Mutating a nanobody against a bacterial toxin domain

The starting design is a 118-residue nanobody, modelled against a polymorphic toxin type 15 domain-containing protein from Bacillota. Every structure and binding effect here is inferred by computation, not observed in an experiment.

Target sequence: MRSLQVDTEKLGNLISKFERKVDEVSKGTGEVKHLDDIPRIKEIEVKFNYKTKFDSEEFARQLKDQEKGMNELTVHEYWENRNRFIDKGRAIEGNAYQQAARERALRDKIDELFEQGLTLKEAKTQANEWMKTQAALHNPDQVAGGRPEIIGGMGDKRVNFSIGSQWRTRIKIVDKQIEEIAKNMTSEQLKNTYLNVKLTH

Starting nanobody: QVQLVESGGGLVQAGGSLRLSCAASRSTSRFYMVGWYRQAPGKQRELVADIWFFGSTNYADSVKGRFTIARDNAKNTAYLQMNSLKPEDTAVYYCNALISSSGPEELWGQGTQVTVSS

This is the structural model for those sequences.
Amino acid sequence: MRSLQVDTEKLGNLISKFERKVDEVSKGTGEVKHLDDIPRIKEIEVKFNYKTKFDSEEFARQLKDQEKGMNELTVHEYWENRNRFIDKGRAIEGNAYQQAARERALRDKIDELFEQGLTLKEAKTQANEWMKTQAALHNPDQVAGGRPEIIGGMGDKRVNFSIGSQWRTRIKIVDKQIEEIAKNMTSEQLKNTYLNVKLTH
Amino acid sequence: QVQLVESGGGLVQAGGSLRLSCAASRSTSRFYMVGWYRQAPGKQRELVADIWFFGSTNYADSVKGRFTIARDNAKNTAYLQMNSLKPEDTAVYYCNALISSSGPEELWGQGTQVTVSS
Repeated sequence: MRSLQVDTEKLGNLISKFERKVDEVSKGTGEVKHLDDIPRIKEIEVKFNYKTKFDSEEFARQLKDQEKGMNELTVHEYWENRNRFIDKGRAIEGNAYQQAARERALRDKIDELFEQGLTLKEAKTQANEWMKTQAALHNPDQVAGGRPEIIGGMGDKRVNFSIGSQWRTRIKIVDKQIEEIAKNMTSEQLKNTYLNVKLTH
Repeated sequence: QVQLVESGGGLVQAGGSLRLSCAASRSTSRFYMVGWYRQAPGKQRELVADIWFFGSTNYADSVKGRFTIARDNAKNTAYLQMNSLKPEDTAVYYCNALISSSGPEELWGQGTQVTVSS
């Protein structure tokens, strides 16, 4: 008979990786209570332009992923990442993280196609063609406060470019609104209060 | 250790002008916010003006239209241009900043006397 015991230390360690969550694990039946109580700034809406040439589900998915990534930043982290980007531009080590993610995604795609019944040659050919349409996604884009080491997976390259180019004019709106909110915050609040952006189209 | 370096105070006739400067002592620290408070004898310290990294400003009602705050990010310096000075502007002016370091850190300058004679 195989054990089905959940390792509470691993669950606790997983929770601590997010750094912002209160450990809710208790002996077997704890509730996740802390995510809904995390302090957030008032909502900031950013509207993007969807183009009909794109798959609408893919466009919405990439926006939602960037929204989630931004909302995992505190005001202080957003400022630090924005200041770094303005001062130094795109971080070079981001390229290496993206390349590693692409290589992993290619291997996984080959395995997936092989398991579906393709020959290894066919699987490699189709996986490489698929990869030509893909970008490794920063979530959010580094221009919008994304960290170079955080890759959220693969996504349609043209959609990623469209969203990225639209950030150039929209990021100024986010910066301004966050500053107006920050004027009434203490140093402690800046470190512990999260963004609350809503990316719409 | 970052310090604020202040300059520009002194004695001036009513109606005159002064320009205060405040610089961070290290070029690698950036102002999230920088500004001035002032304190006259027997009064509490009050905000005069501040400017934030992305350009937002605040001014006390008593100085609006006469004082202008600006920043030079390349020099990591803020300036307070004080025009049409009045005797009631006489005070010690303190640079105050919220700077980037290992987290947001608040700093105060040592203060600069501004005296406006009638």

Numbering runs sequentially along each chain, without an antibody scheme. The nanobody's CDR2 loop lies against target helices: W52, F53 and F54 between them cover target N83, I86, D175, E179, A182 and K183, while the loop's backbone hydrogen-bonds to target E179. In CDR1, R30 forms a salt bridge with target D87, and Y32 rests on target H76 and W79. In CDR3, P104 meets target H76, S187, L190 and K191. Each round mutates the baseline, the best nanobody so far.

1. The first round makes F53->M and G55->R in CDR2. F53 lies on target N83 and I86, and both positions hydrogen-bond to target E179 through their backbones. Do these mutations make the nanobody bind better? Yes, predicted binding goes up, and both enter the baseline. M53 keeps its backbone bond and sits against target W79 and N83, while R55 only grazes E179. Flexible methionine may fit beside the tryptophan better than a rigid ring, though either mutation could be responsible.

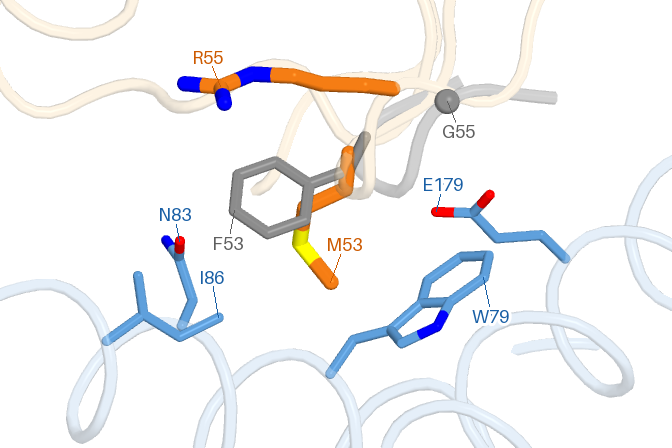
F53->M and G55->R near target W79, N83, I86 and E179, with old side chains gray, new ones orange and target residues blue. Each close-up shows one of several predicted models, with close polar atoms joined by dashes; only those that persist from model to model count as bonds in the text.

2. Next come M53->L and, in CDR3, G103->K. M53 touches target W79 and N83, while G103 brushes target H76. Which way does affinity shift? Sharply downward, by prediction. L53 keeps target N83 but loses W79, and K103 lies against target K191. Branched leucine may lack methionine's reach, and the neighbouring lysines may repel.

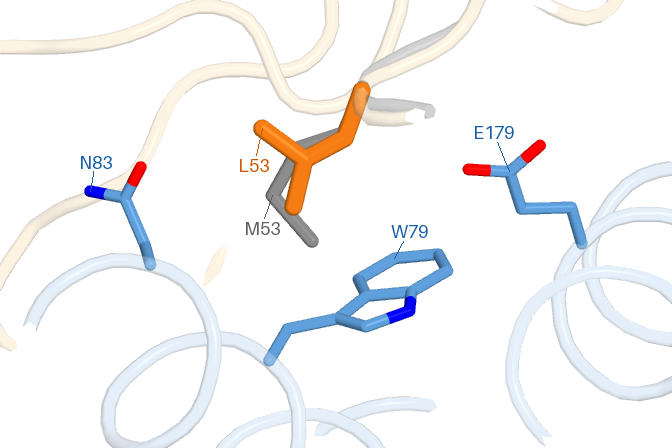
M53->L with target W79, N83 and E179.

3. Now take S56->K in CDR2 and S100->Y in CDR3. S56 skims target E179 and K183, and S100 hydrogen-bonds to target E80. Is this variant a poorer binder? No, it is predicted to be about equivalent, and the baseline stays. The pose shifts: Y100 settles on target H76 and K191, K56 hardly meets E179, and the nanobody's W52 leaves target W79 and A182. Gains and losses may cancel.

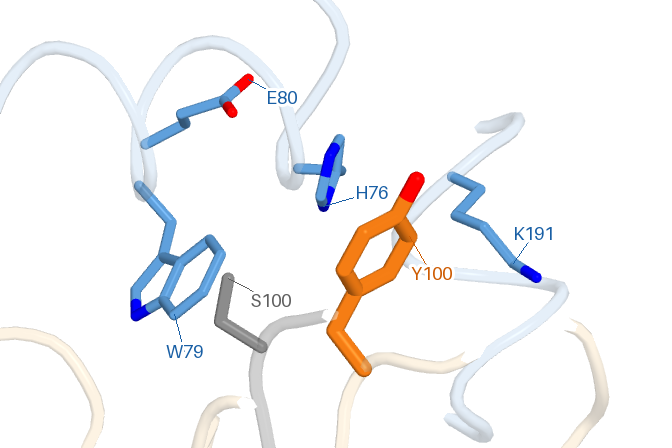
S100->Y with target H76, W79, E80 and K191.

4. S100->Y returns, this time with G103->Q. The serine again starts bonded to target E80, and the glycine just within reach of target H76. What happens to binding? It likely falls steeply. In a shifted pose, both new residues touch the target only lightly, and the nanobody's Y32 loses its bond to target E80. Since Y100 was tolerated in round 3, suspicion falls on replacing G103, whose flexibility the loop may need.

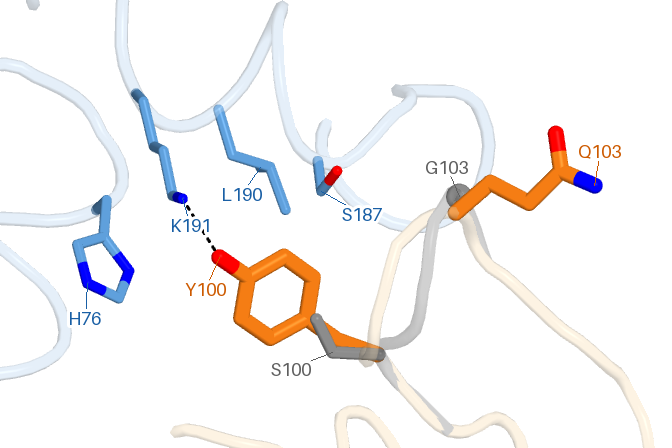
S100->Y and G103->Q near target H76, S187, L190 and K191, with the old binder laid onto the new pose.

5. This round pairs R55->P with P104->A. R55 grazes target E179, while P104 rests on target H76, S187, L190 and K191. How is binding affected? Very negatively in the prediction, which finds no reliable pose. Proline at 55 removes a backbone hydrogen-bond donor and may distort CDR2, while alanine at 104 gives up a broad contact. Either could explain the drop.

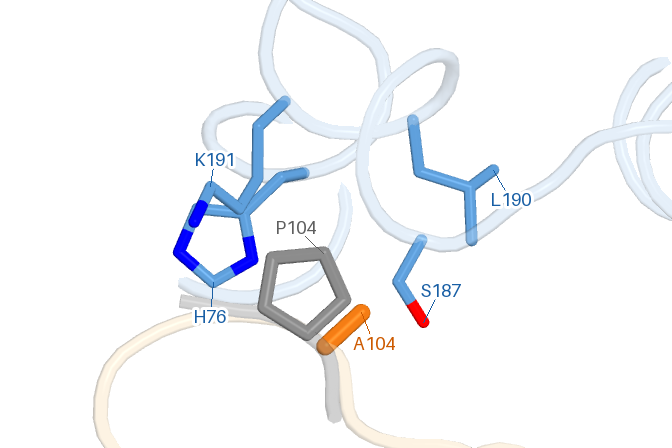
P104->A with target H76, S187, L190 and K191.

6. Consider Y32->G and F54->L. Y32 hydrogen-bonds to target H76 and E80 and leans on W79, while F54 lies against target R82, I86, D175 and E179. What verdict would you give? Strongly unfavourable, as computed, and the nanobody's placement becomes uncertain. Removing two aromatic rings probably costs too much buried surface, though their shares cannot be separated.

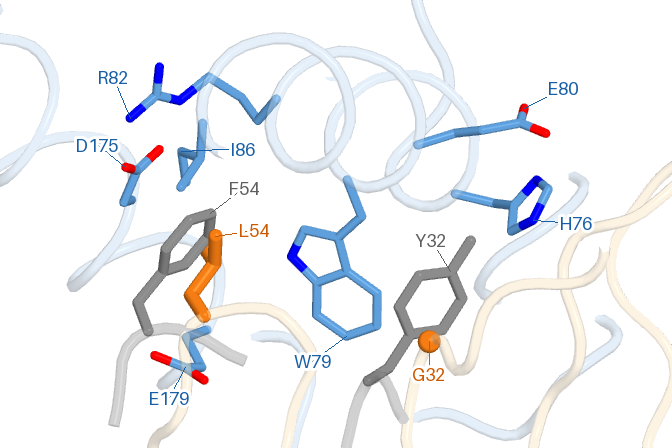
F54->L and Y32->G with target H76, W79, E80, R82, I86, D175 and E179.

7. I99->L and S101->D alter two CDR3 residues with no lasting target contact. Do they make the nanobody bind better? Yes, modelled binding rises, and both are carried forward. The pose shifts, L99 makes a backbone hydrogen bond to target S187, and D101 comes just within reach of S187 and K191. The nanobody's Y32 gains target S187 and L190 but gives up E80. The benefit may come from reseating the loops, perhaps helped by aspartate's attraction to the lysine.

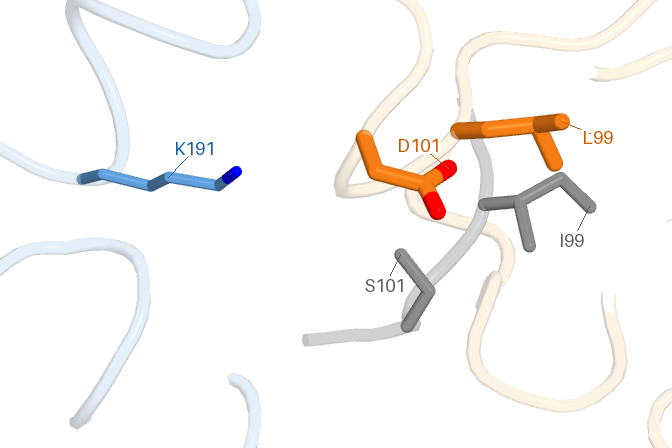
I99->L and S101->D with target K191.

8. Next are F31->I in CDR1 and F54->Y. F31 only brushes target W79, whereas F54 now nestles among target Y78, W79, R82, D175, I178 and E179. Which way does affinity move? Far downward, by prediction, with no trustworthy pose. Tyrosine's hydroxyl may not fit so enclosed a site, or F31 may be needed to support its loop.

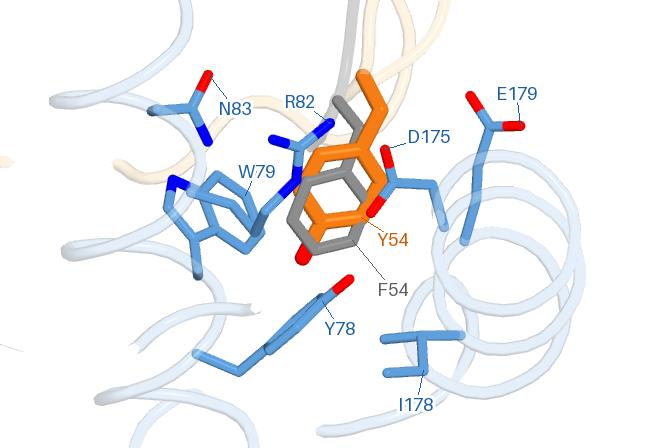
F54->Y with target Y78, W79, R82, N83, D175, I178 and E179.

9. Now try Y32->W and R55->Y. Y32 hydrogen-bonds to target H76 and touches W79, S187 and L190. In the current pose, R55 hydrogen-bonds to target N83, lies on I86 and forms a salt bridge with D87. Is this variant a poorer binder? Yes, it is predicted to be much poorer. The pose moves, and W32 meets target W79, T186 and L190 but loses H76. Y55 keeps target I86 and hydrogen-bonds to D87, but cannot pair charges with it. The larger rings probably fail to repay the lost polar contacts.

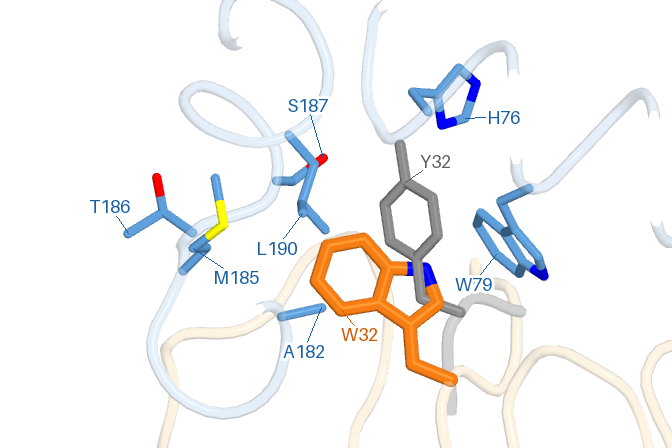
Y32->W with target H76, W79, A182, M185, T186, S187 and L190.

10. F54->Y is tried again, with S100->V. F54 occupies its site beside target Y78 and I178, and S100 has a backbone hydrogen bond to target K191. What happens to binding? It likely drops a long way, and no dependable pose emerges. The same result with two different partners points toward the hydroxyl at 54, although valine may also contribute.

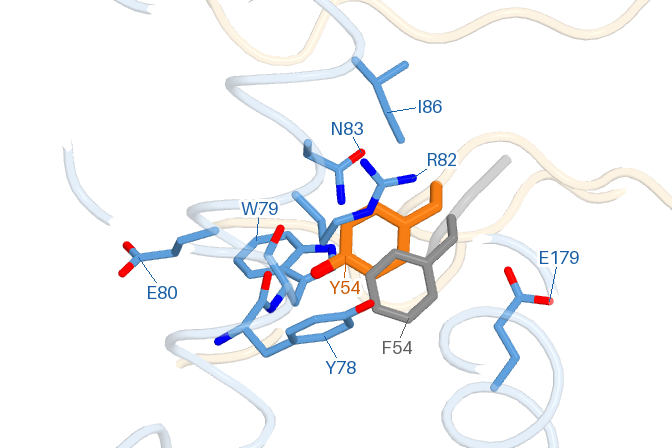
F54->Y near target Y78, W79, E80, R82, N83, I86 and E179, with the variant laid onto the earlier pose.

11. This round combines F31->L and L99->R. F31 skims target W79, and L99's backbone bonds to target S187. How is binding affected? Predicted binding suffers greatly. L31 still skims W79, but R99 finds no lasting contact, and the shifted pose takes the nanobody's Y32 off target H76 and S187. These residues may matter mainly by shaping their loops.

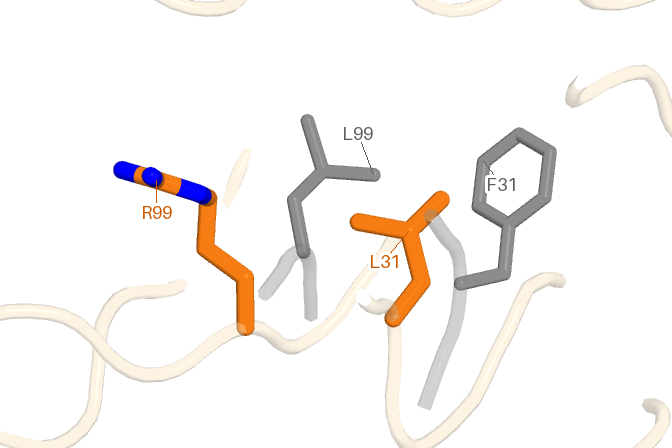
F31->L and L99->R, with the old binder laid onto the new pose.

12. R55->G and D101->S restore two starting residues. R55 engages target N83, I86 and D87, while D101 lightly touches target S187 and K191. What is your verdict? Unfavourable, as computed binding goes down. G55 only grazes target E179, and S101 holds no contact. The pose shifts and the nanobody's R30 takes over the salt bridge to target D87, which may cushion the loss of R55.

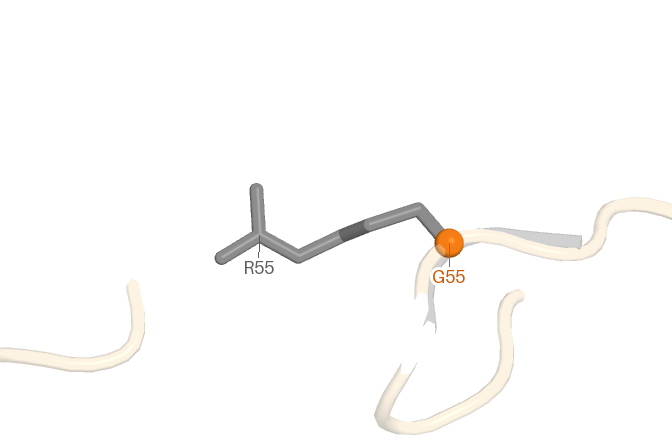
R55->G, with the old binder laid onto the new pose.

13. Next come M33->N in CDR1 and S100->K. M33 has no persistent target contact, and S100 bonds through its backbone to target K191. Do these mutations improve binding? Yes, predicted binding rises, and both join the baseline. N33 stays off the target, but in a shifted pose K100 lies along target W79 and L190 and hydrogen-bonds to the backbone of A182, K183 and M185. The nanobody's Y32 moves from target H76 to E179 and A182. Lysine plausibly caps the helix end, where backbone carbonyls welcome a positive charge, though N33 may help indirectly.

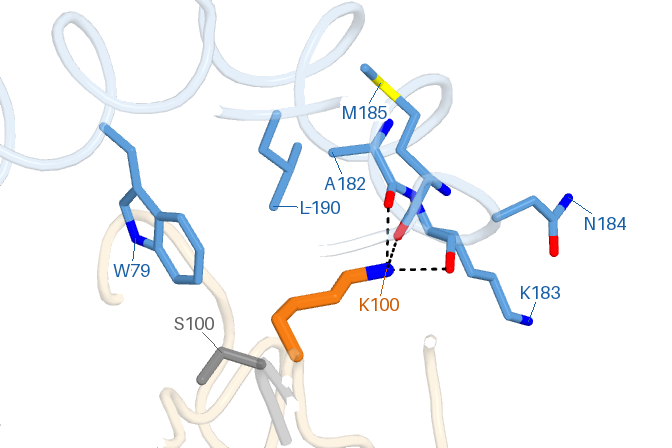
S100->K near target W79, A182, K183, N184, M185 and L190, with the old binder laid onto the new pose.

14. F31->R and G103->E put charges at two positions that merely brush target W79 and T186, respectively. Which way does affinity shift? Steeply downward, by prediction. R31 still only brushes W79, E103 makes no stable contact, and the nanobody's Y32 loses its hold on target E179 and A182. The mutated residues' own contacts explain little, so altered loop shape is a possible cause.

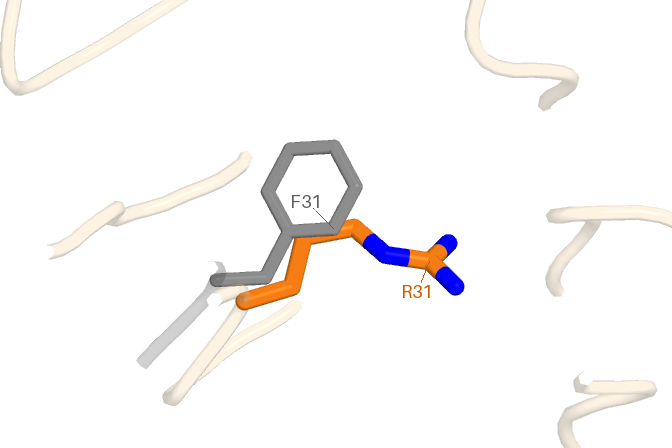
F31->R in close-up.

15. Now consider F54->H and, in CDR3, L98->Y. F54 sits among target Y78, W79, R82, D175, I178 and E179, while L98 just reaches target K183. Is this variant a poorer binder? Yes, far poorer in the prediction, with no convincing pose. Polar histidine may be ill suited to phenylalanine's site, and the bulkier Y98 could disturb CDR3.

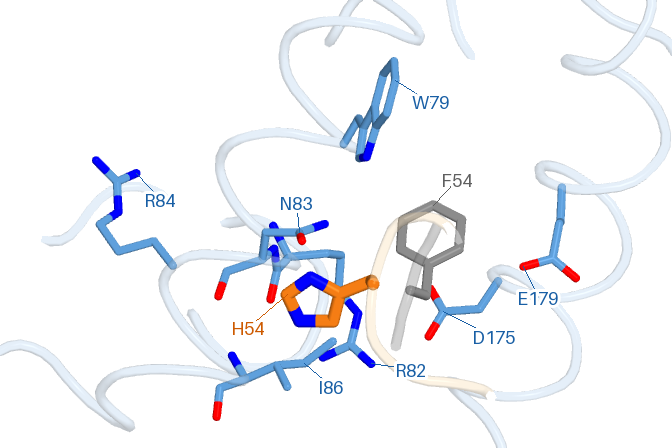
F54->H near target W79, R82, N83, R84, I86, D175 and E179, with the variant laid onto the earlier pose.

The best design overall comes from round 13 and carries M33->N, F53->M, G55->R, I99->L, S100->K and S101->D. It is predicted to bind far better than the start, with a confidently modelled interface.

Final nanobody: QVQLVESGGGLVQAGGSLRLSCAASRSTSRFYNVGWYRQAPGKQRELVADIWMFRSTNYADSVKGRFTIARDNAKNTAYLQMNSLKPEDTAVYYCNALLKDSGPEELWGQGTQVTVSS

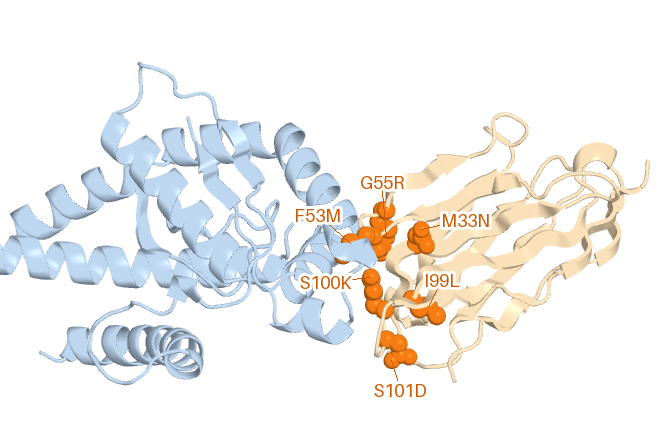
The final complex, with the target pale blue, the binder pale orange and side chains that differ from the start as orange spheres.

So what does this target want? Mutations always came in pairs, so each preference is an inference. In CDR2, the predictions favour a nonpolar phenylalanine at 54 beside target Y78, W79 and I178, a flexible methionine at 53 against target W79, and an arginine at 55 to reach target N83 and D87. In CDR1, they favour tyrosine at 32, bonded to the backbone of target E179. In CDR3, they favour lysine at 100, long enough to cross target W79 and L190 and reach the helix end, with D101 bonded backbone to backbone with target S187 and P104 resting on target T186.

The predictions argue against a smaller or more polar side chain at 54, glycine or tryptophan at 32, and giving up the positive charge at 55. They also favour leaving the nanobody's F31 and G103 alone: both have little contact with the target, yet every variant that replaces either is predicted to bind far worse.